# Substitutions in a minibinder against the HicA toxin

Target, the HicA toxin of a Kocuria toxin-antitoxin system: MARLPKEIAKAAKIAEAAGWRVDIRQGKALFFPADKTQGPVTVHFTESDWRAHRNFIAHLRRAGLKI

Starting minibinder, 91 residues: NPGYEVVLNATIPFRGGDDDDPAMRLNIYRDKNGVLRHVLRLADESRYSESDIQEIIDMIEAQVNYWKESDSSVAALLQSILDSVKKKLGQ

Folding the sequences together gives this model.
């Protein structure tokens, strides 16, 4: 079982504290906003795309997460 | 827009893409009579990698599981959408 990267784990804790639900899958995490009518933000954590890795905080902020 | 209730608006971008050209867009709403409706838009299938297809399926499946405990009719619609997408994309 692959370990969850610390940066993603930290974001998940913040999101869950804000009423979000986080669903961990192989190599990615689905962040479901507290607003159930919004679809999830997908966060990839394999090493294949460093730019996608950096941008996930911005995506979470746009979806309303205070982070 | 008159009397419609939004249930779910979901978008999956292509890897490295933006929201203007999504790999998938799904809108679910209740019309003025309370009837569940949906609009699903897929990109041209030739543009999908195996990873794109798996992303689409994983997202819809996660939505089925998320809605099962709060609205079984929404979950049932999502399941039918999942089945249709799997069939269309050869899964």
């Amino acid at each position: 079982m692959a370990r969850l990267p610390k940066e993603i784990a930290k974001a998940a804790k913040i999101a869950e504290a804000a009423g979000w639900r986080v669903d961990i899958r192989q190599g990615k995490a689905l962040f479901f906003p507290a607003d159930k009518t919004q679809g999830p933000v997908t966060v990839h954590f394999t090493e294949s795309d460093w730019r996608a890795h950096r941008n996930f905080i911005a995506h979470l902020r746009r979806a309303g997460l205070k982070i | 827009n008159p009397g419609y209730e939004v249930v779910l608006n979901a978008t999956i971008p292509f890897r490295g893409g933006d929201d203007d050209d999504p790999a998938m867009r799904l809108n679910i709403y209740r019309d003025k009579n309370g009837v569940l409706r949906h609009v699903l838009r897929l990109a041209d299938e030739s543009r999908y990698s195996e990873s794109d297809i798996q992303e689409i399926i994983d997202m819809i499946e996660a939505q089925v599981n998320y809605w099962k405990e709060s609205d079984s009719s929404v979950a049932a619609l999502l399941q039918s959408i999942l089945d249709s997408v799997k069939k269309k994309l050869g899964q």

The target site spans strands (Arg21, Arg25, Lys28, Phe32, His44), a loop running through Lys36 to Pro40, and helical residues (Asn55, His59, Arg62). The binder meets it mainly with its first helix and first strand. All structures and binding effects here are computed, with none measured. Each round alters the parent sequence, meaning the best design so far.

## The binder's loop and the acidic side of its helix

Problem 1. How does the design fare with Arg15→His in the loop and Asp58→Tyr in the first helix?

Solution. It ranks worse, and the parent sequence stays. Asp58 had formed a salt bridge with target Lys28, while Arg15 only grazed target His44 and Asp49. The variant cannot be placed reliably on the target, so its contacts are unknown. Losing the charge pair is a plausible cause, but neither substitution is isolated.

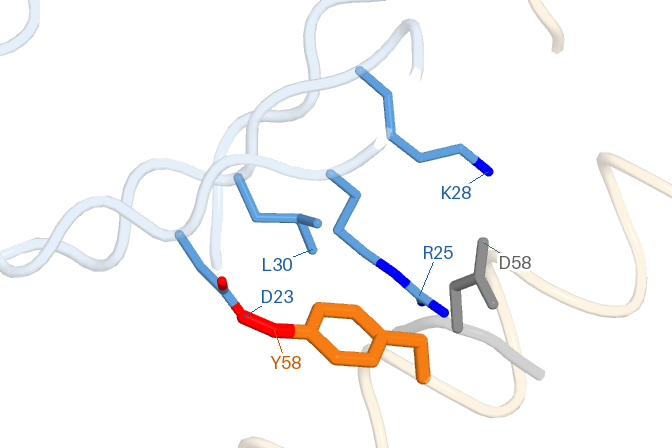
Asp58→Tyr, with the old side chain in gray, the new one in orange, and target Asp23, Arg25, Lys28 and Leu30 in blue. Dashes in these pictures mark polar contacts in a single prediction; only those that persist from model to model count as bonds in the text.

Problem 2. What does Asp19→Glu do in the loop?

Solution. The rank is essentially unchanged, and the substitution is set aside. Neither acid makes a lasting contact with the target in this background.

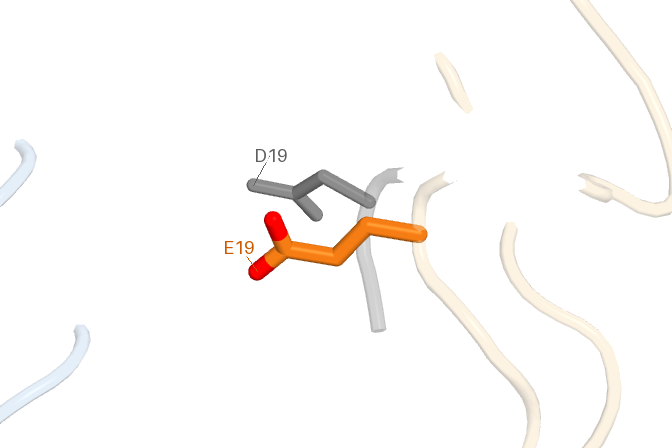
Asp19→Glu, with no target residue near enough to draw.

Problem 3. What follows from shortening a helix side chain with Glu55→Asp?

Solution. The variant ranks far better and becomes the parent sequence. Both acids form a salt bridge with target Lys28 and a hydrogen bond to target His44, so the local contacts do not explain the gain. Elsewhere, binder Asp19 gains a salt bridge with target Arg62, suggesting that the shorter side chain lets the binder settle differently.

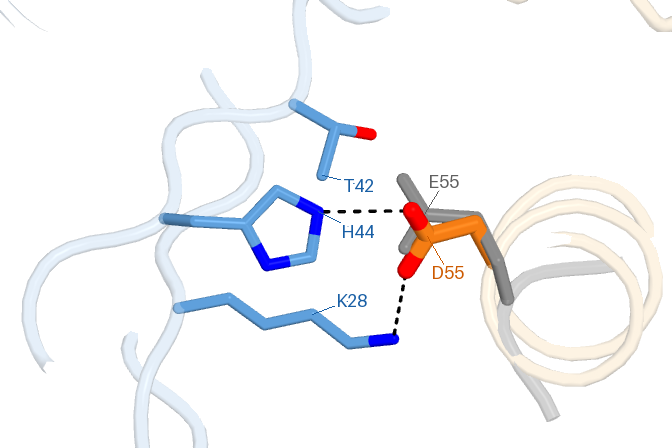
Glu55→Asp beside target Lys28, Thr42 and His44.

Problem 4. How does reversing a loop charge with Arg15→Asp affect the complex?

Solution. It is predicted to destabilize the complex and is dropped. Arginine rests against target His44, which the short aspartate scarcely reaches. A negative charge may also be unwelcome near target Glu47.

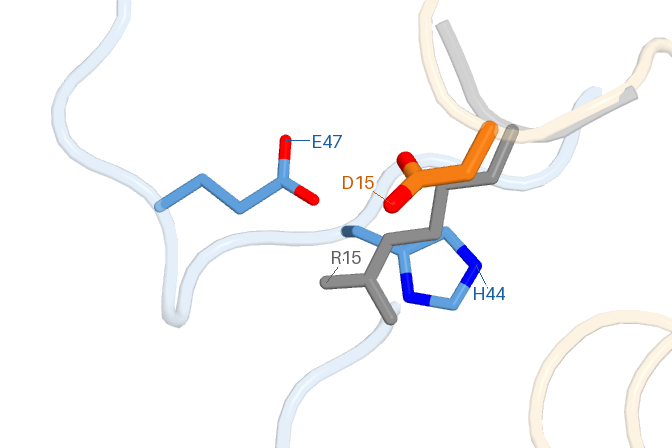
Arg15→Asp with target His44 and Glu47.

## The first strand and the adjoining loop

Problem 5. What happens when Asn9→Asp and Ala10→Val in the first strand accompany Glu69→Met in the helix?

Solution. The combination is far inferior by the score and is discarded. Asn9 makes backbone-to-backbone hydrogen bonds with target Thr37 and Gly39, whereas Asp9 keeps only the Thr37 link. Val10 presses on Gly39, which alanine only brushed, and position 69 has no stable contact either way. Disturbed backbone pairing may be responsible, though no single substitution can be blamed.

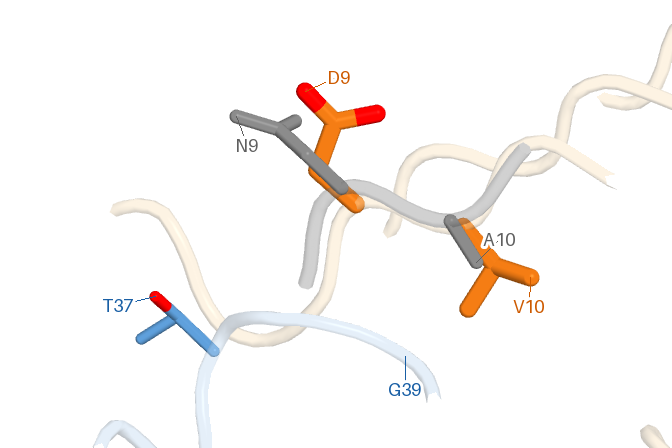
Asn9→Asp and Ala10→Val opposite target Thr37 and Gly39.

Problem 6. How do Ile12→Leu in the strand and Asp19→Glu in the loop perform together?

Solution. They are expected to enhance affinity, and both are carried forward. Leu12 lightly touches target Thr42, where isoleucine had no persistent contact. Glu19 retains the salt bridge with target Arg62. Its neutral result in round 2 came before that bridge existed, so either substitution could contribute here.

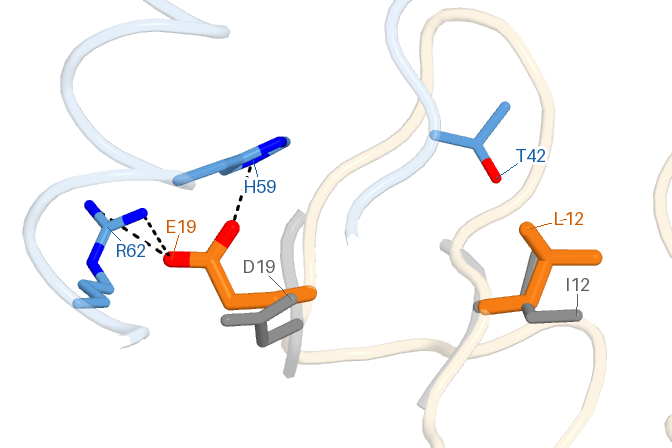
Ile12→Leu and Asp19→Glu with target Thr42, His59 and Arg62.

Problem 7. What comes of placing charges on the strand with Val6→Glu and Leu8→Arg?

Solution. The pair is predicted to diminish binding and is not kept. Position 6 skims target Thr37 before and after. Leu8 only brushed the target loop, while Arg8 hydrogen-bonds to its backbone at Lys36 and Gln38 and lies against Gly39. Binder Asp55 also gains packing with target His44. These added contacts do not explain the decline; perhaps losing two hydrophobic side chains unsettles the strand.

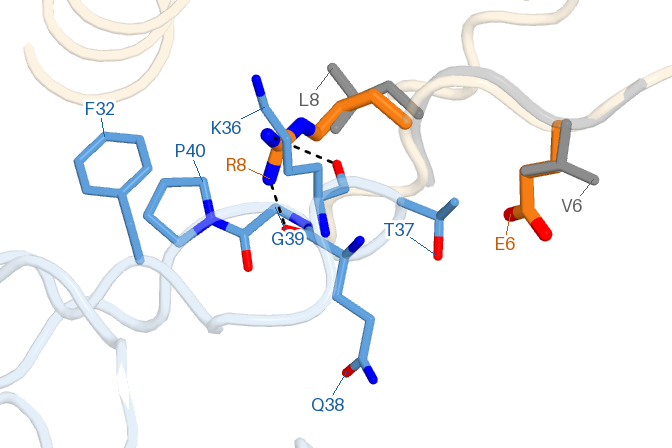
Val6→Glu and Leu8→Arg near target Phe32 and the loop from Lys36 to Pro40.

## Around target Phe32, His44 and Lys28

Problem 8. What is the effect of removing a ring from the helix with Tyr66→Asp?

Solution. The variant ranks about level, so tyrosine stays. Its ring lies against target Arg21, Phe32 and Lys36. Aspartate trades that packing for a salt bridge with Arg21, while binder Glu69 loses its own bridge to that residue. The backbone hydrogen bond to Lys36 survives, and the gains and losses appear to cancel.

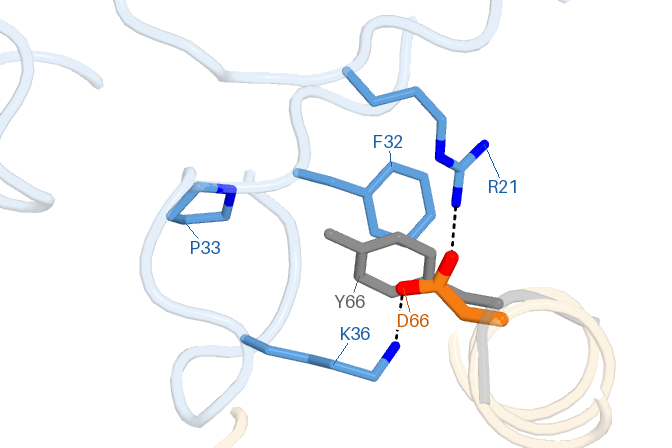
Tyr66→Asp among target Arg21, Phe32, Pro33 and Lys36.

Problem 9. How does Arg15→Val in the loop compare with the parent sequence?

Solution. Predicted binding hardly moves, and arginine is retained. In this parent sequence, Arg15 contacts target His44, hydrogen-bonds to Thr46 and forms a salt bridge with Asp49. Valine keeps only the His44 packing, and binder Asp55 gains packing there too. Together with round 4, this suggests that covering His44 matters more than carrying a positive charge.

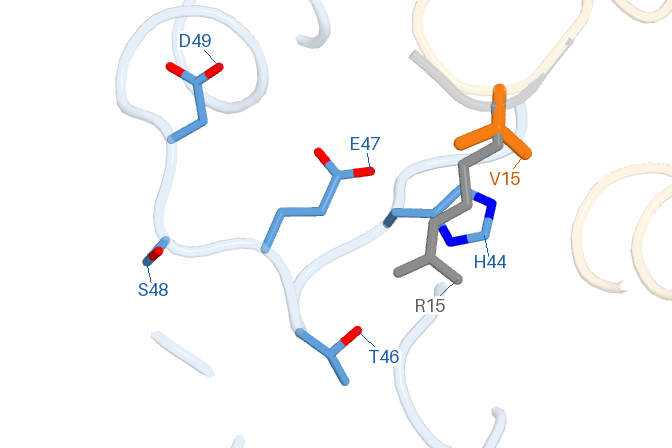
Arg15→Val with target His44, Thr46, Glu47 and Asp49.

Problem 10. What results from Ala10→Glu in the strand plus Tyr66→Met in the helix?

Solution. Affinity is expected to be reduced, and neither is adopted. Glu10 lies against target Gly39 and Pro40, where alanine made only glancing contact with Gly39. Met66 still meets target Arg21 and Phe32 but loses both contacts with Lys36. Binder Val6 and Leu8 settle onto target Thr37, while binder Glu19 loses its bridge to target Arg62. Either substitution could underlie the decline.

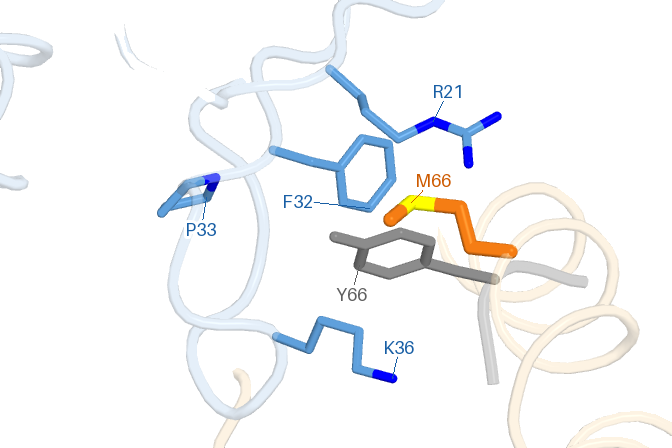
Tyr66→Met beside target Arg21, Phe32, Pro33 and Lys36.

Problem 11. Where does the design rank with Ala10→Gln and Thr11→Phe in the strand and Asp58→Trp in the helix?

Solution. It ranks far worse, leaving the parent sequence in place. Trp58 spreads over target Arg25, Lys28, Ala29 and Leu30 but forfeits aspartate's salt bridges with the first two. Gln10 adds packing with target Gly39 and a hydrogen bond to the Pro40 backbone. Phe11 grazes target Pro40, as threonine did, and also His59.

Elsewhere, binder Gly17 and Met59 gain contacts with target Asn55 and Thr42 respectively, while binder Ala62 leaves target Phe32. The lost charge pairing is a likely cost, although the larger strand residues may share the blame.

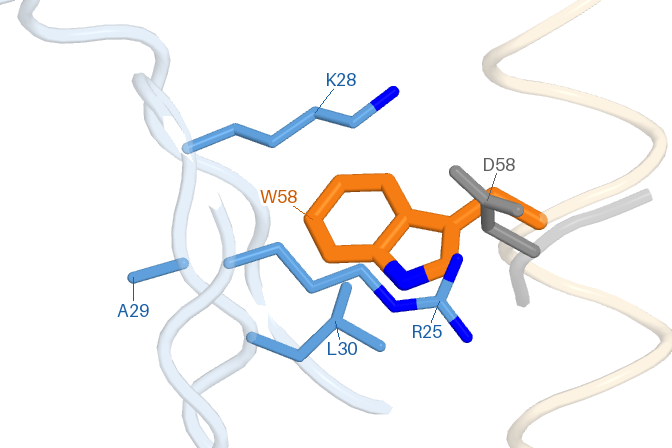
Asp58→Trp with target Arg25, Lys28, Ala29 and Leu30.

Problem 12. What does a larger ring in the helix, Tyr66→Trp, do?

Solution. The two designs are comparable by the score, and tyrosine remains. Tryptophan reproduces the packing against target Arg21, Phe32 and Lys36 and the backbone hydrogen bond to Lys36. The extra bulk seems to be accommodated without benefit.

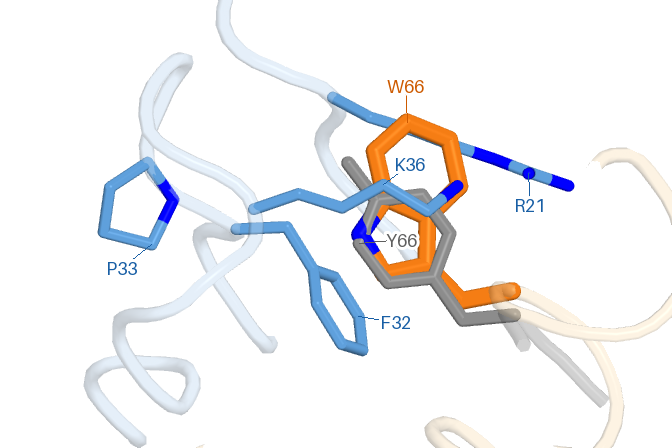
Tyr66→Trp among target Arg21, Phe32, Pro33 and Lys36.

## The target's Pro40 loop and neighboring strands

Problem 13. How does Gln63→Met in the helix fare?

Solution. It is predicted to stabilize the complex and joins the parent sequence. Both side chains rest on target Pro40, but nonpolar methionine probably suits the proline ring better than an amide does. Binder Arg15 also gains a hydrogen bond to target His44.

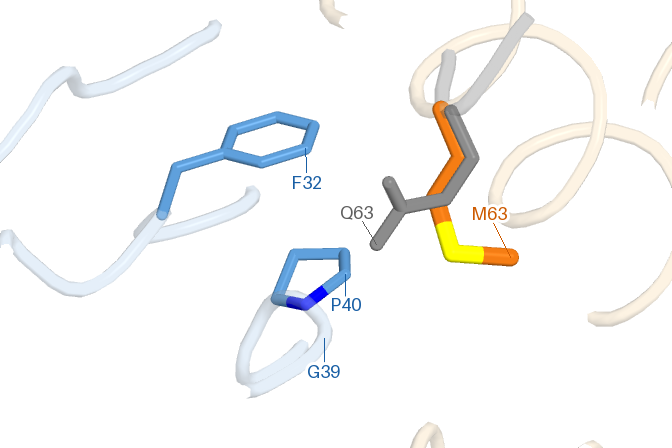
Gln63→Met near target Phe32, Gly39 and Pro40.

Problem 14. What is the joint effect of Arg15→Lys in the loop, Val39→Thr in the third strand and Met59→Tyr in the helix?

Solution. The trio is predicted to boost binding, and all are carried forward. Tyr59 keeps methionine's packing against target Pro40 and adds a hydrogen bond to its backbone. Arg15 had hydrogen-bonded to target His44 but sat near the like charge of Lys28; Lys15 lies against target His44 and Glu47 and hydrogen-bonds to Thr46. Binder position 39 has no sustained contact in either form.

Binder Pro13 and Glu19 gain packing with target His59, and the binder's Gly16 backbone bonds to target Asn55. Meanwhile, binder Asp58 and Glu61 lose their bridges to target Arg25, and binder Ala62 leaves target Phe32. The new contacts and reduced repulsion may outweigh these losses, but the credit cannot be divided.

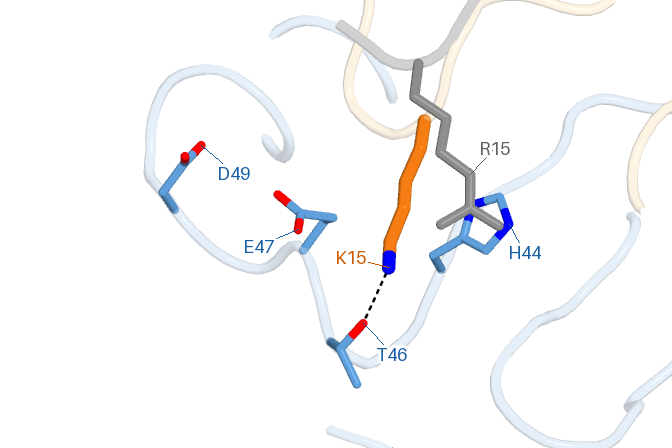
Arg15→Lys with target His44, Thr46, Glu47 and Asp49.

Problem 15. What happens when Asp55→Ile makes a helix position hydrophobic?

Solution. Expected affinity is about the same, and aspartate stays. Isoleucine gives up the salt bridge with target Lys28 and replaces the hydrogen bond to His44 with packing. Binder Asp58 also loses its packing against Lys28. Charge at position 55 thus seems dispensable; with round 3, this hints that a compact side chain matters more.

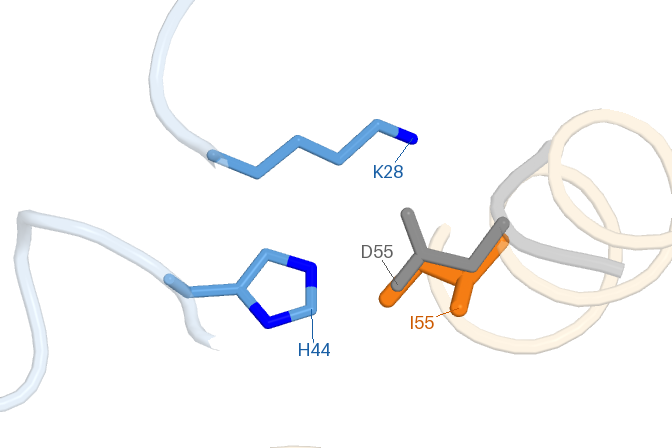
Asp55→Ile beside target Lys28 and His44.

Problem 16. How does the design respond to Asn9→Thr in the first strand?

Solution. Its rank holds roughly steady, so asparagine is kept. Both residues pair with the backbone of target Thr37 and Gly39. Because these bonds use main-chain atoms, the side chain can apparently vary as long as the pairing survives.

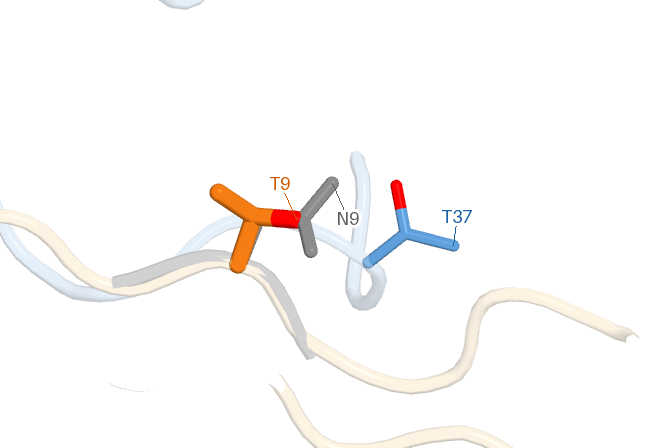
Asn9→Thr opposite target Thr37.

Problem 17. What follows from Trp67→Lys in the helix?

Solution. Predicted stability is little changed, and tryptophan remains. Its packing against target Lys36 gives way to a hydrogen bond from lysine to that residue's backbone, while binder Ser70 loses its hydrogen bond to Lys36. The exchange appears roughly even.

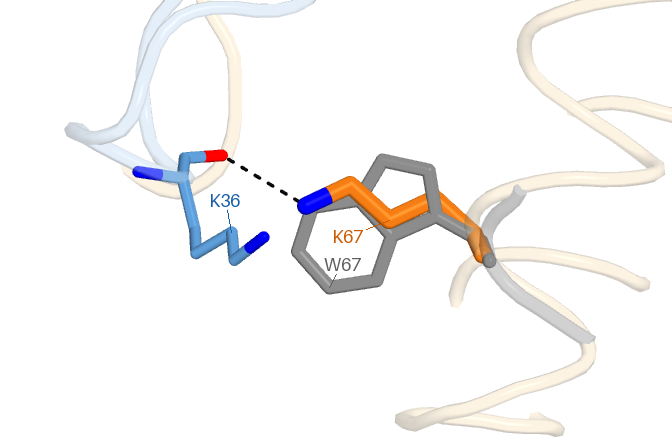
Trp67→Lys next to target Lys36.

## The whole interface

The best design comes from round 14 and ranks far better than the start. It carries Ile12→Leu, Arg15→Lys, Asp19→Glu, Val39→Thr, Glu55→Asp, Met59→Tyr and Gln63→Met, and its interface is predicted with confidence.

Final sequence: NPGYEVVLNATLPFKGGDEDDPAMRLNIYRDKNGVLRHTLRLADESRYSESDIQDIIDYIEAMVNYWKESDSSVAALLQSILDSVKKKLGQ

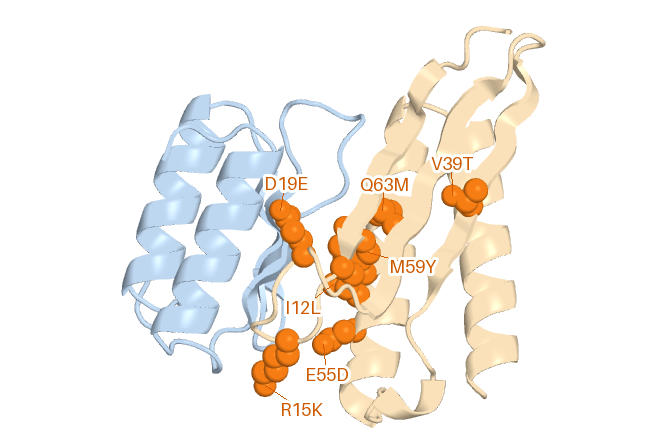
The final complex, with the target in pale blue, the binder in pale orange and side chains that differ from the start as orange spheres.

On the binder's helix, the predictions favor a compact residue at position 55 facing target His44: aspartate far outranks glutamate, and isoleucine does about as well as aspartate. They favor covering target Pro40 with a nonpolar Met63 and, less certainly, a hydrogen-bonding Tyr59. An acid at position 58 facing target Lys28 seems worth keeping, although it is only ever replaced alongside other substitutions. Positions 66 and 67 accept either aromatic packing or suitable polar contacts around target Arg21 and Lys36.

In the binder's strand and loop, the predictions favor backbone pairing from position 9 to target Thr37 and Gly39, and a side chain at position 15 that covers target His44. The best design also presents acids at positions 19 and 20 to target Arg62.

The predictions disfavor aspartate at binder position 15 and, on the evidence of combined substitutions only, aromatics at 58, residues larger than alanine at 10, and charges at both 6 and 8.